Target: YihA family ribosome biogenesis GTP-binding protein from a Bacteroidota bacterium.

Target sequence: MVRRYHVSEKYPSLPILALSGRSNVGKSSLLNRLVGAEVAGVSQKPGHTRAIYLYPDPKANWLWADLPGYGYAAVSKPQRQTWLTQIRRFLREARPFVWIVVDSQVPPQALDQAWATWLVQEGLSYGLLANKVDRLNQAERHRQRLILTEAYPTAQWIGWVSARTGEGLAALRAWIVQHLMHSTG

Starting minibinder sequence: DKDEKEFSDLLFIREMFAGSIFNLPSPFSGKMEIQVGKLKVVYDVTFLPDGSAKVKLKYKGRSESQILKKE

The two are predicted to dock like this:
């Protein structure tokens, strides 16, 4: 864990919004679209602990934290245990709002639901980002909205987004401002 | 392989909830069951003399053991 290099920029006074999810849900593409640059996927050193990087939003006063994806089968047993402990430590110390990114085409996954359960147990608030919405027609979106609402009853919000097209990102930013950045300064 | 990916997910779930094992009466040897969504996950738990726990996950012919320590 490289929190001491980057995430521990003394946890700047700016709010932190963390992106989490399985490695195949398009989290990196979503992050790149949100920050307006090719920033995701940087590995500092082979075989070393992964870094949790913070990225300033280009339009607003918050930071995105890019968490390593879970369900990463290539990670050895010792590395998996150390890695997860470090991510949990970051979440406990930084207390960010957490987005769980999922593929909108895929039924609720036990691992994502376990992660949501853990976040609630730790007193963290989370929302769901159903990515790849551009691959669903109207009927499929309606059906998936009902399914995901039932599967994640503790989610603060479910955003329907596409990293590929940019659909839903304006609504996501509006929701963040309205619900997470409510400050009268 | 689908079964291998499911097993990997179960290993992550085990690690996410490792602390819950230490809420069991001590000493304990037996099975611990956790419900995650519609999936029931069963772990064989054995407390060791040093206070750590050996946890074994078995799933569709695959298994992995891990030593967990209280945080």

All structures and outcomes here were computed, not measured in experiments.

## Design 1: position 15

Tyrosine in place of the binder's Glu15 weakened predicted binding relative to the starting design. Glu15, in the first helix, had formed a salt bridge with target Arg80 and a backbone hydrogen bond to Arg88. The variant could not be placed reliably on the target, perhaps because tyrosine gave up that charge pairing.

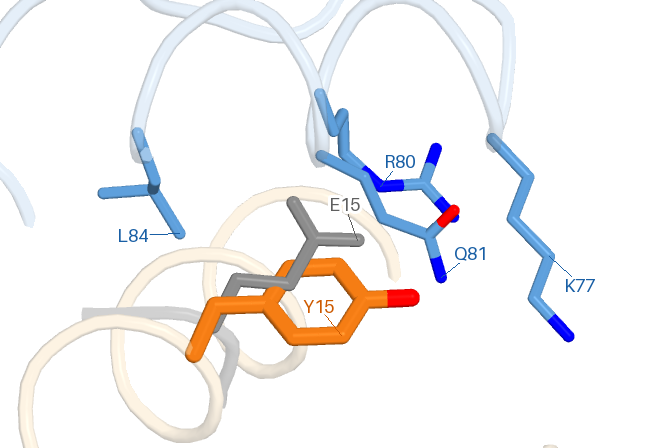
Tyrosine (orange) in place of Glu15 (gray), with target Lys77, Arg80, Gln81 and Leu84 in blue. In every panel, a dashed line is a polar contact in that particular model; some don't hold up in repeat predictions, and the text doesn't count them.

## Design 2: position 9

Glutamate in place of the binder's Asp9 was computed to be worse for binding than the starting design. Both acids paired with target Arg22 and touched Leu111. However, binder Phe12 lost contact with target Tyr70, and binder Glu64 lost its salt bridge to target Lys77.

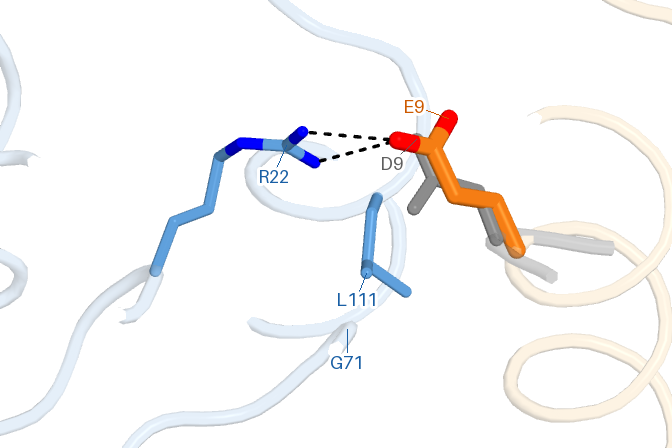
Glutamate in place of Asp9, with target Arg22, Gly71 and Leu111.

## Design 3: position 11

The variant with tyrosine in place of the binder's Leu11 showed reduced predicted binding. Leucine had rested against target Arg80, whereas the variant had no dependable binding arrangement. The larger ring may have fitted poorly on this part of the helix. The starting design stayed.

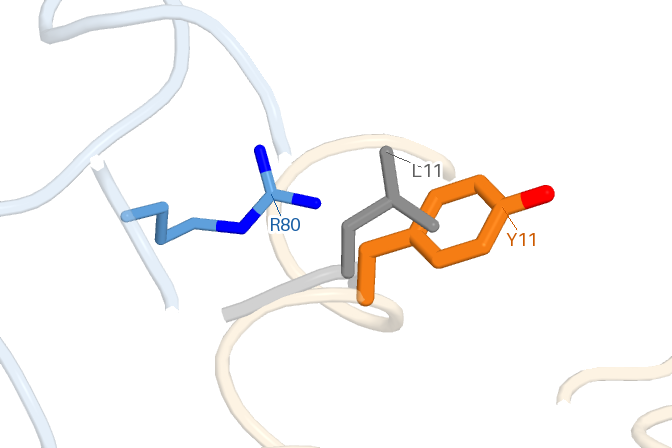
Tyrosine in place of Leu11, with target Arg80.

## Design 4: position 16

Leucine in place of the binder's Met16 improved predicted binding and was carried forward. Methionine had lain against target Leu111, Ala114 and Trp115. Leucine gave up Leu111, added Leu84 and Trp118, and hydrogen-bonded through its backbone to Trp118. A branched, less flexible side chain plausibly suited this hydrophobic patch on the target's helices.

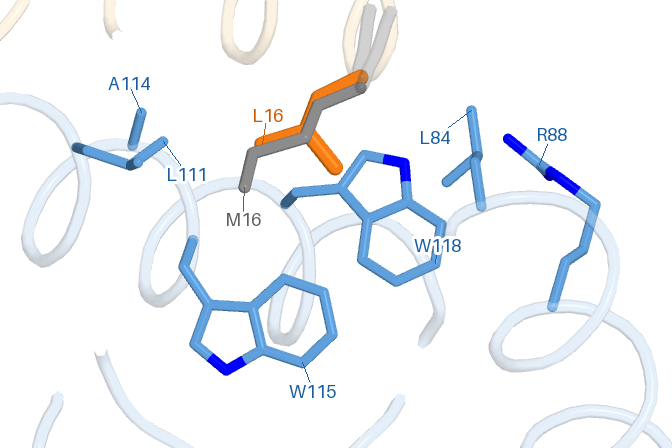
Leucine in place of Met16, with target Leu84, Leu111, Ala114, Trp115 and Trp118.

## Design 5: position 4

Lysine in place of the binder's Glu4 had a negative computed effect against the best design so far. Neither residue touched the target consistently, so contacts did not explain it. Positive charge near a helix's amino end is generally unfavorable, which may have mattered.

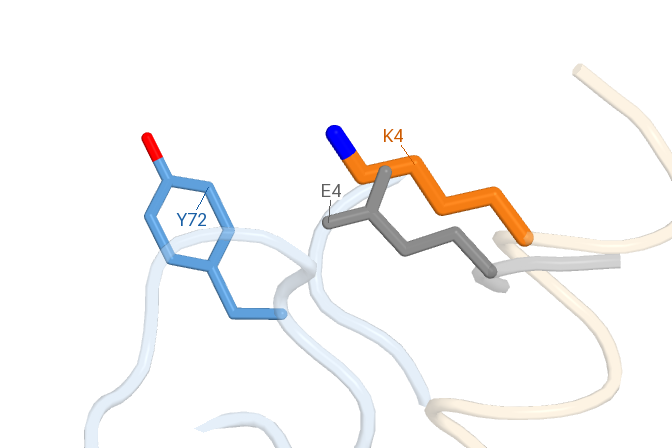
Lysine in place of Glu4, with target Tyr72.

## Design 6: position 5

The variant with glutamate in place of the binder's Lys5 showed essentially unchanged predicted binding and was not kept. Lysine had sat near the like-charged target Arg22, and glutamate formed a salt bridge with it. Exposure to water may have made this pairing worth little.

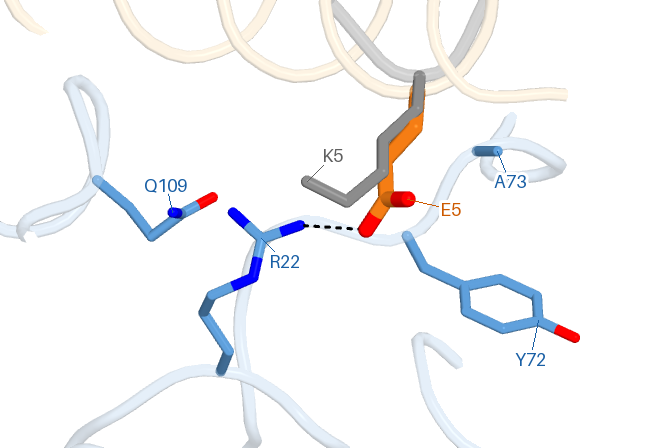
Glutamate in place of Lys5, with target Arg22 and Tyr72.

## Design 7: position 33

Valine in place of the binder's Glu33 left predicted binding about level with the best design so far, and was dropped. This site on the first strand made no lasting target contact with either side chain, consistent with the flat result.

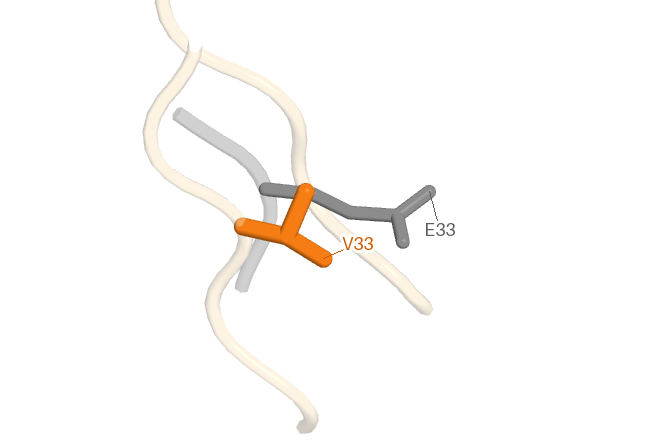
Valine in place of Glu33, with no target residue near enough to draw.

## Design 8: position 9

Glutamate in place of the binder's Asp9, now alongside Leu16, was computed to be negative for binding. Its contacts with target Arg22 and Leu111 persisted. Binder Glu15 regained a salt bridge to target Arg80, while binder Ile13 lost touch with target Ala110. In both designs with this edit, the longer acid may have nudged the helix.

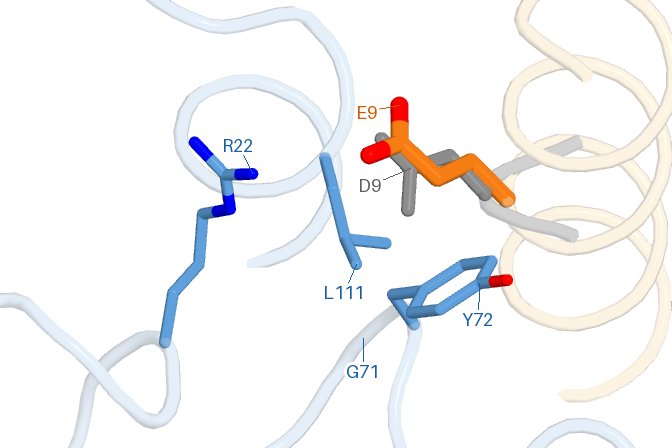
Glutamate in place of Asp9, with target Arg22, Gly71, Tyr72 and Leu111.

## Design 9: positions 12 and 41

Glutamate in place of the binder's Phe12, with leucine in place of its Val41, improved predicted binding, and both were carried forward. Phenylalanine had touched target Tyr70, Gly71, Arg80 and Leu111. Glutamate still lay against Arg80 and Leu111 and hydrogen-bonded to the backbone of Gly71, so an acid plausibly suited this spot between a loop and an arginine. Position 41, on the second strand, had no consistent target contact before or after, but neither edit was tested alone.

Elsewhere, target Arg80 regained its salt bridge with binder Glu15 and parted from binder Leu11 and the like-charged Arg14. Binder Leu16 lost its hydrogen bond to target Trp118.

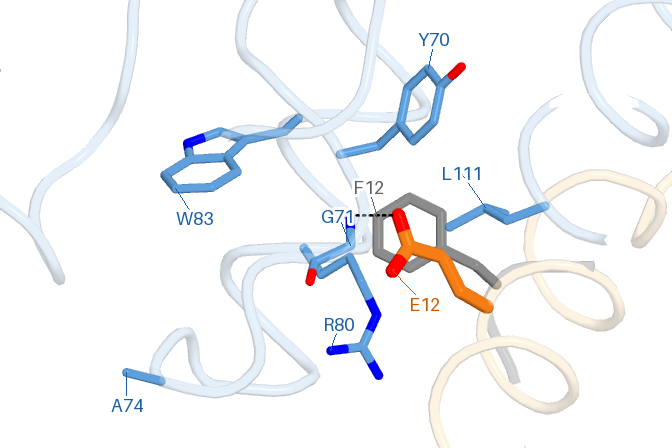
Glutamate in place of Phe12, with target Tyr70, Gly71, Arg80 and Leu111.

## Design 10: position 16

The variant with methionine in place of the binder's Leu16 showed reduced predicted binding, so leucine stayed. Methionine kept target Ala114 and Trp115 and reached Tyr70, but traded packing against Trp118 for a backbone hydrogen bond. Binder Phe17 gained target Gln121, while target Arg22 lost both its salt bridge with binder Asp9 and its proximity to binder Lys5.

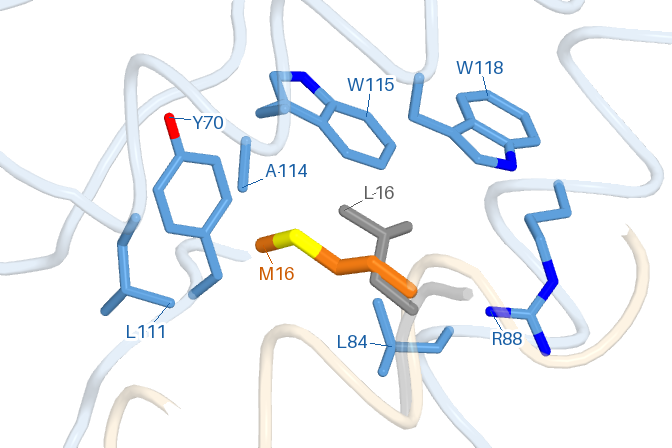
Methionine in place of Leu16, with target Tyr70, Ala114, Trp115 and Trp118.

## Design 11: position 19

Proline in place of the binder's Gly19 was computed to be strongly positive for binding and was carried forward. Glycine had made no stable target contact, and proline only grazed target Arg88. At the other end of the helix, however, binder Glu4, Lys5 and Ser8 now settled against target Tyr72. Proline restricts the backbone where glycine frees it, so it may have held the helix in a better position.

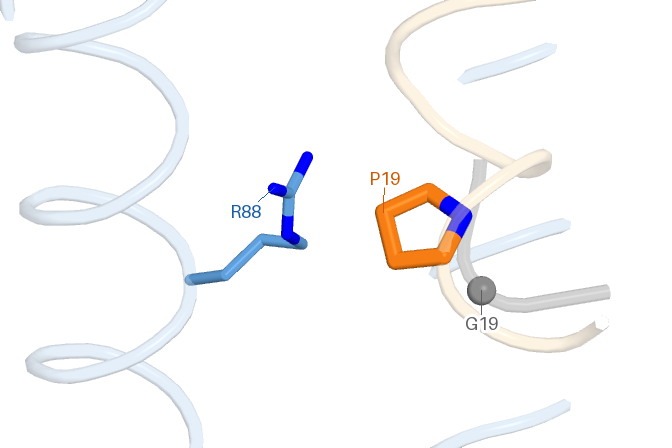
Proline in place of Gly19, with target Arg88.

## Design 12: position 16

Methionine in place of the binder's Leu16, now with Pro19 present, greatly weakened predicted binding. Packing against target Trp118 again gave way to a backbone hydrogen bond. Binder Glu4 and Glu12 stopped resting against target Tyr72 and Gly71, respectively, and binder Asp9 lost its salt bridge to target Arg22, suggesting a disturbance along the helix.

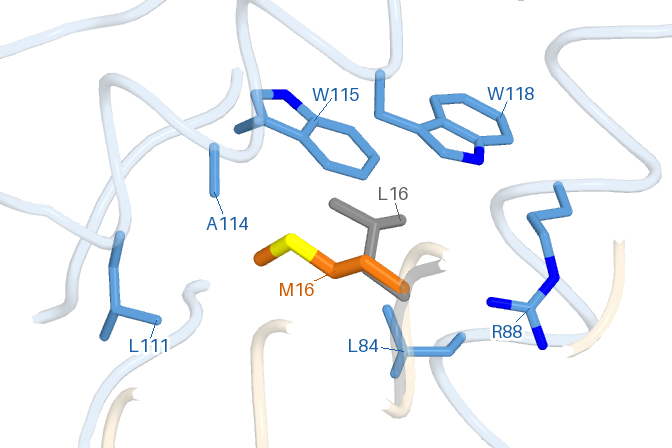
Methionine in place of Leu16, with target Ala114, Trp115 and Trp118.

## Design 13: position 36

The variant with isoleucine in place of the binder's Val36 showed reduced predicted binding. Valine, on the first strand, had touched target Gln113 and Ala114, and isoleucine added Ala110 and Thr117. Binder Leu16 gained a backbone hydrogen bond to target Arg88, but binder Gln66 lost target Gln81. The extra bulk may have shifted the fit despite touching more surface.

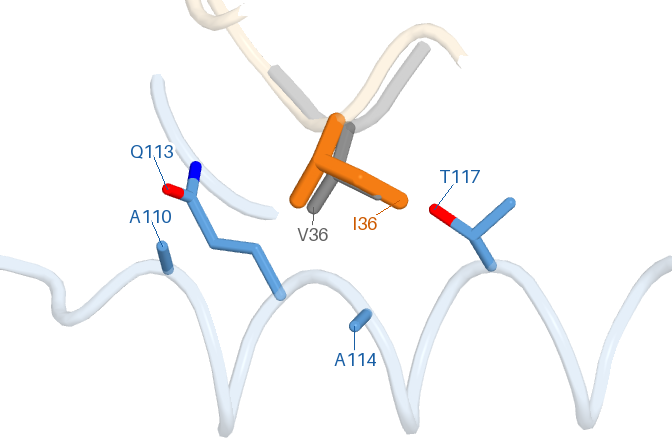
Isoleucine in place of Val36, with target Ala110, Gln113, Ala114 and Thr117.

## Design 14: position 64

Aspartate in place of the binder's Glu64 was computed to be roughly flat for binding and was not kept. Either acid reached from the fourth strand to pair with target Lys77, suggesting that charge mattered more than length here. Binder Glu4 lost contact with target Tyr72 at no evident cost.

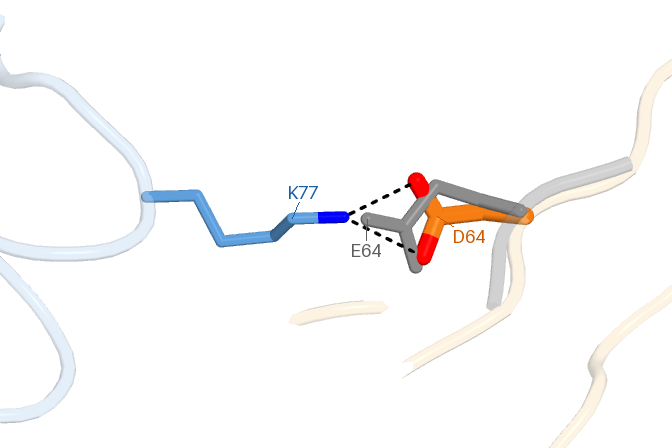
Aspartate in place of Glu64, with target Lys77.

## Design 15: position 5

Glutamate in place of the binder's Lys5 weakened predicted binding relative to the best design so far. Both residues leaned on target Tyr72, and glutamate did not form the Arg22 salt bridge seen in design 6, which may explain the different outcome. Binder Glu12 and Gln66 lost packing against target Gly71 and Gln81, although binder Glu15 and Leu16 gained contacts with target Arg80 and Arg88, respectively.

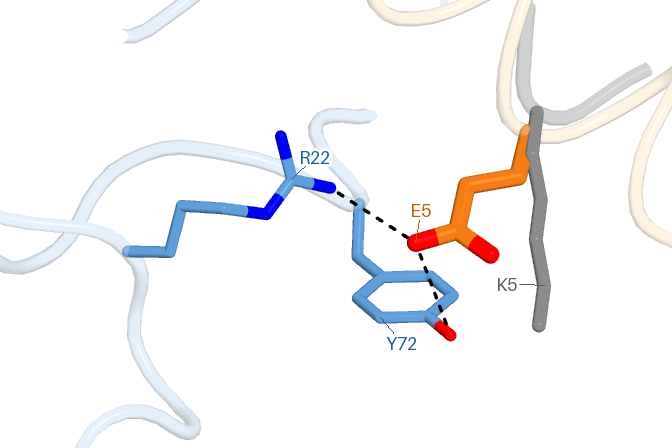
Glutamate in place of Lys5, with target Arg22 and Tyr72.

## Design 16: positions 8 and 16

The variant with alanine in place of the binder's Ser8 and glutamine in place of its Leu16 showed sharply reduced predicted binding. Serine had touched target Tyr72, and leucine had covered target Ala114, Trp115 and Trp118. No reliable complex emerged. A polar amide on that hydrophobic patch was a plausible cause, but the edits were not separated.

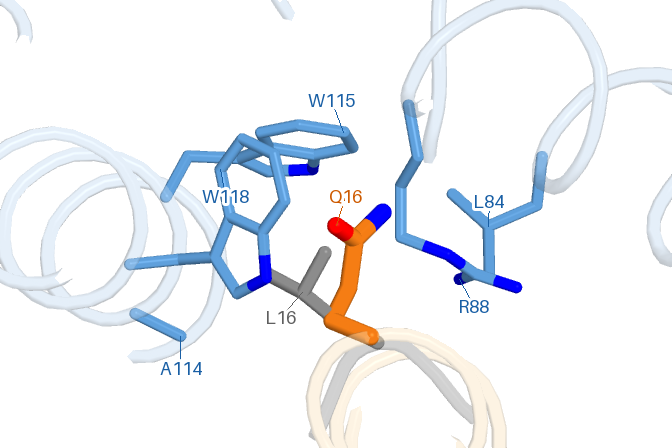
Glutamine in place of Leu16, overlaid on the earlier design's pose, with target Ala114, Trp115 and Trp118.

## Design 17: position 8

Glutamate in place of the binder's Ser8 was computed to be about neutral and was not kept. It preserved the contact with target Tyr72 and added a salt bridge to Arg80. Lost packing of binder Glu4, Glu12 and Gln66 against target Tyr72, Gly71 and Gln81, respectively, may have offset that gain.

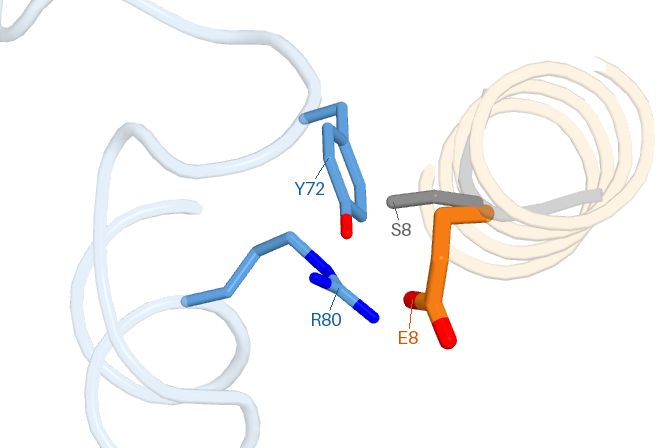
Glutamate in place of Ser8, with target Tyr72 and Arg80.

## Design 18: positions 5 and 16

Glutamate in place of the binder's Lys5, with methionine in place of its Leu16, weakened predicted binding. Glutamate kept target Tyr72, while methionine kept Ala114, Trp115 and Trp118 and added Leu84. Binder Phe17 gained target Gln121, but binder Ser8, Glu12 and Gln66 lost packing against target Tyr72, Gly71 and Gln81. Each edit had also been unfavorable alone. Since methionine lay against Trp118 here, losing that contact may not fully explain its poorer results.

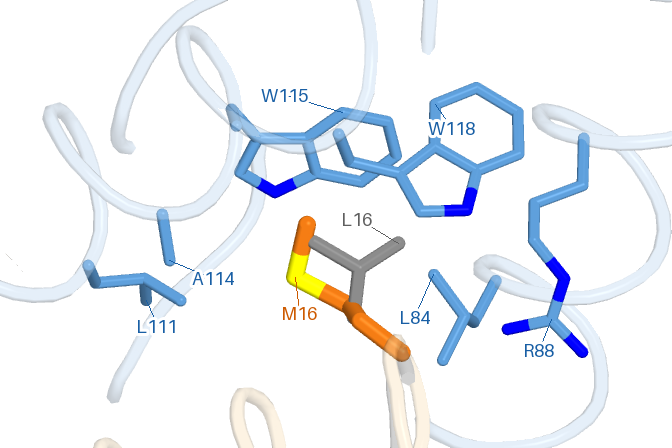
Methionine in place of Leu16, with target Leu84, Ala114, Trp115 and Trp118.

## What the predictions favored

Design 11 was the best overall, with far better predicted binding than the start. It carried glutamate in place of Phe12, leucine in place of Met16, proline in place of Gly19 and leucine in place of Val41.

Final sequence: DKDEKEFSDLLEIRELFAPSIFNLPSPFSGKMEIQVGKLKLVYDVTFLPDGSAKVKLKYKGRSESQILKKE

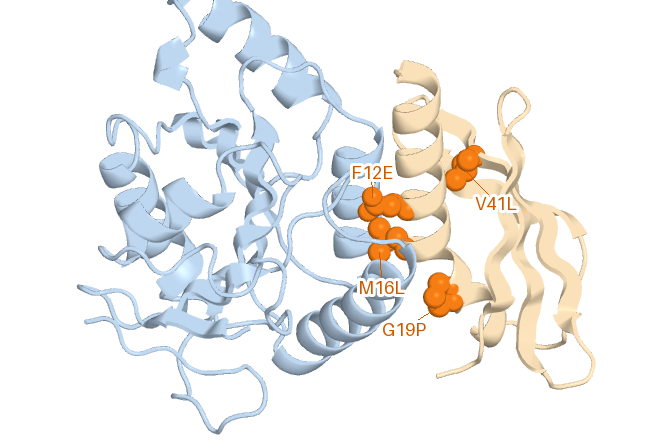
The final complex, with the target pale blue, the binder pale orange and side chains that differ from the start as orange spheres.

The predictions favored a binder helix with hydrophobic Ile13, Leu16 and Phe17 against the target surface from Ala110 to Trp118, flanked by a compact Val36. Leucine consistently beat methionine at position 16. Proline at 19 brought the largest gain, apparently indirectly, with binder Glu4, Lys5 and Ser8 meeting target Tyr72.

Around that core, the predictions favored acids facing the target's basic residues: a short aspartate at binder position 9 for Arg22, glutamate at 15 for Arg80, and either acid at 64 for Lys77. Glutamate at 12, bonded to the target's Gly71 backbone, was favored in company with binder Leu41.

They argued against tyrosine at binder positions 11 and 15, glutamate at 9, isoleucine at 36, lysine at 4, glutamate at 5 in the final design, and probably a polar residue at 16. Extra salt bridges from positions 5 and 8 brought no predicted gain.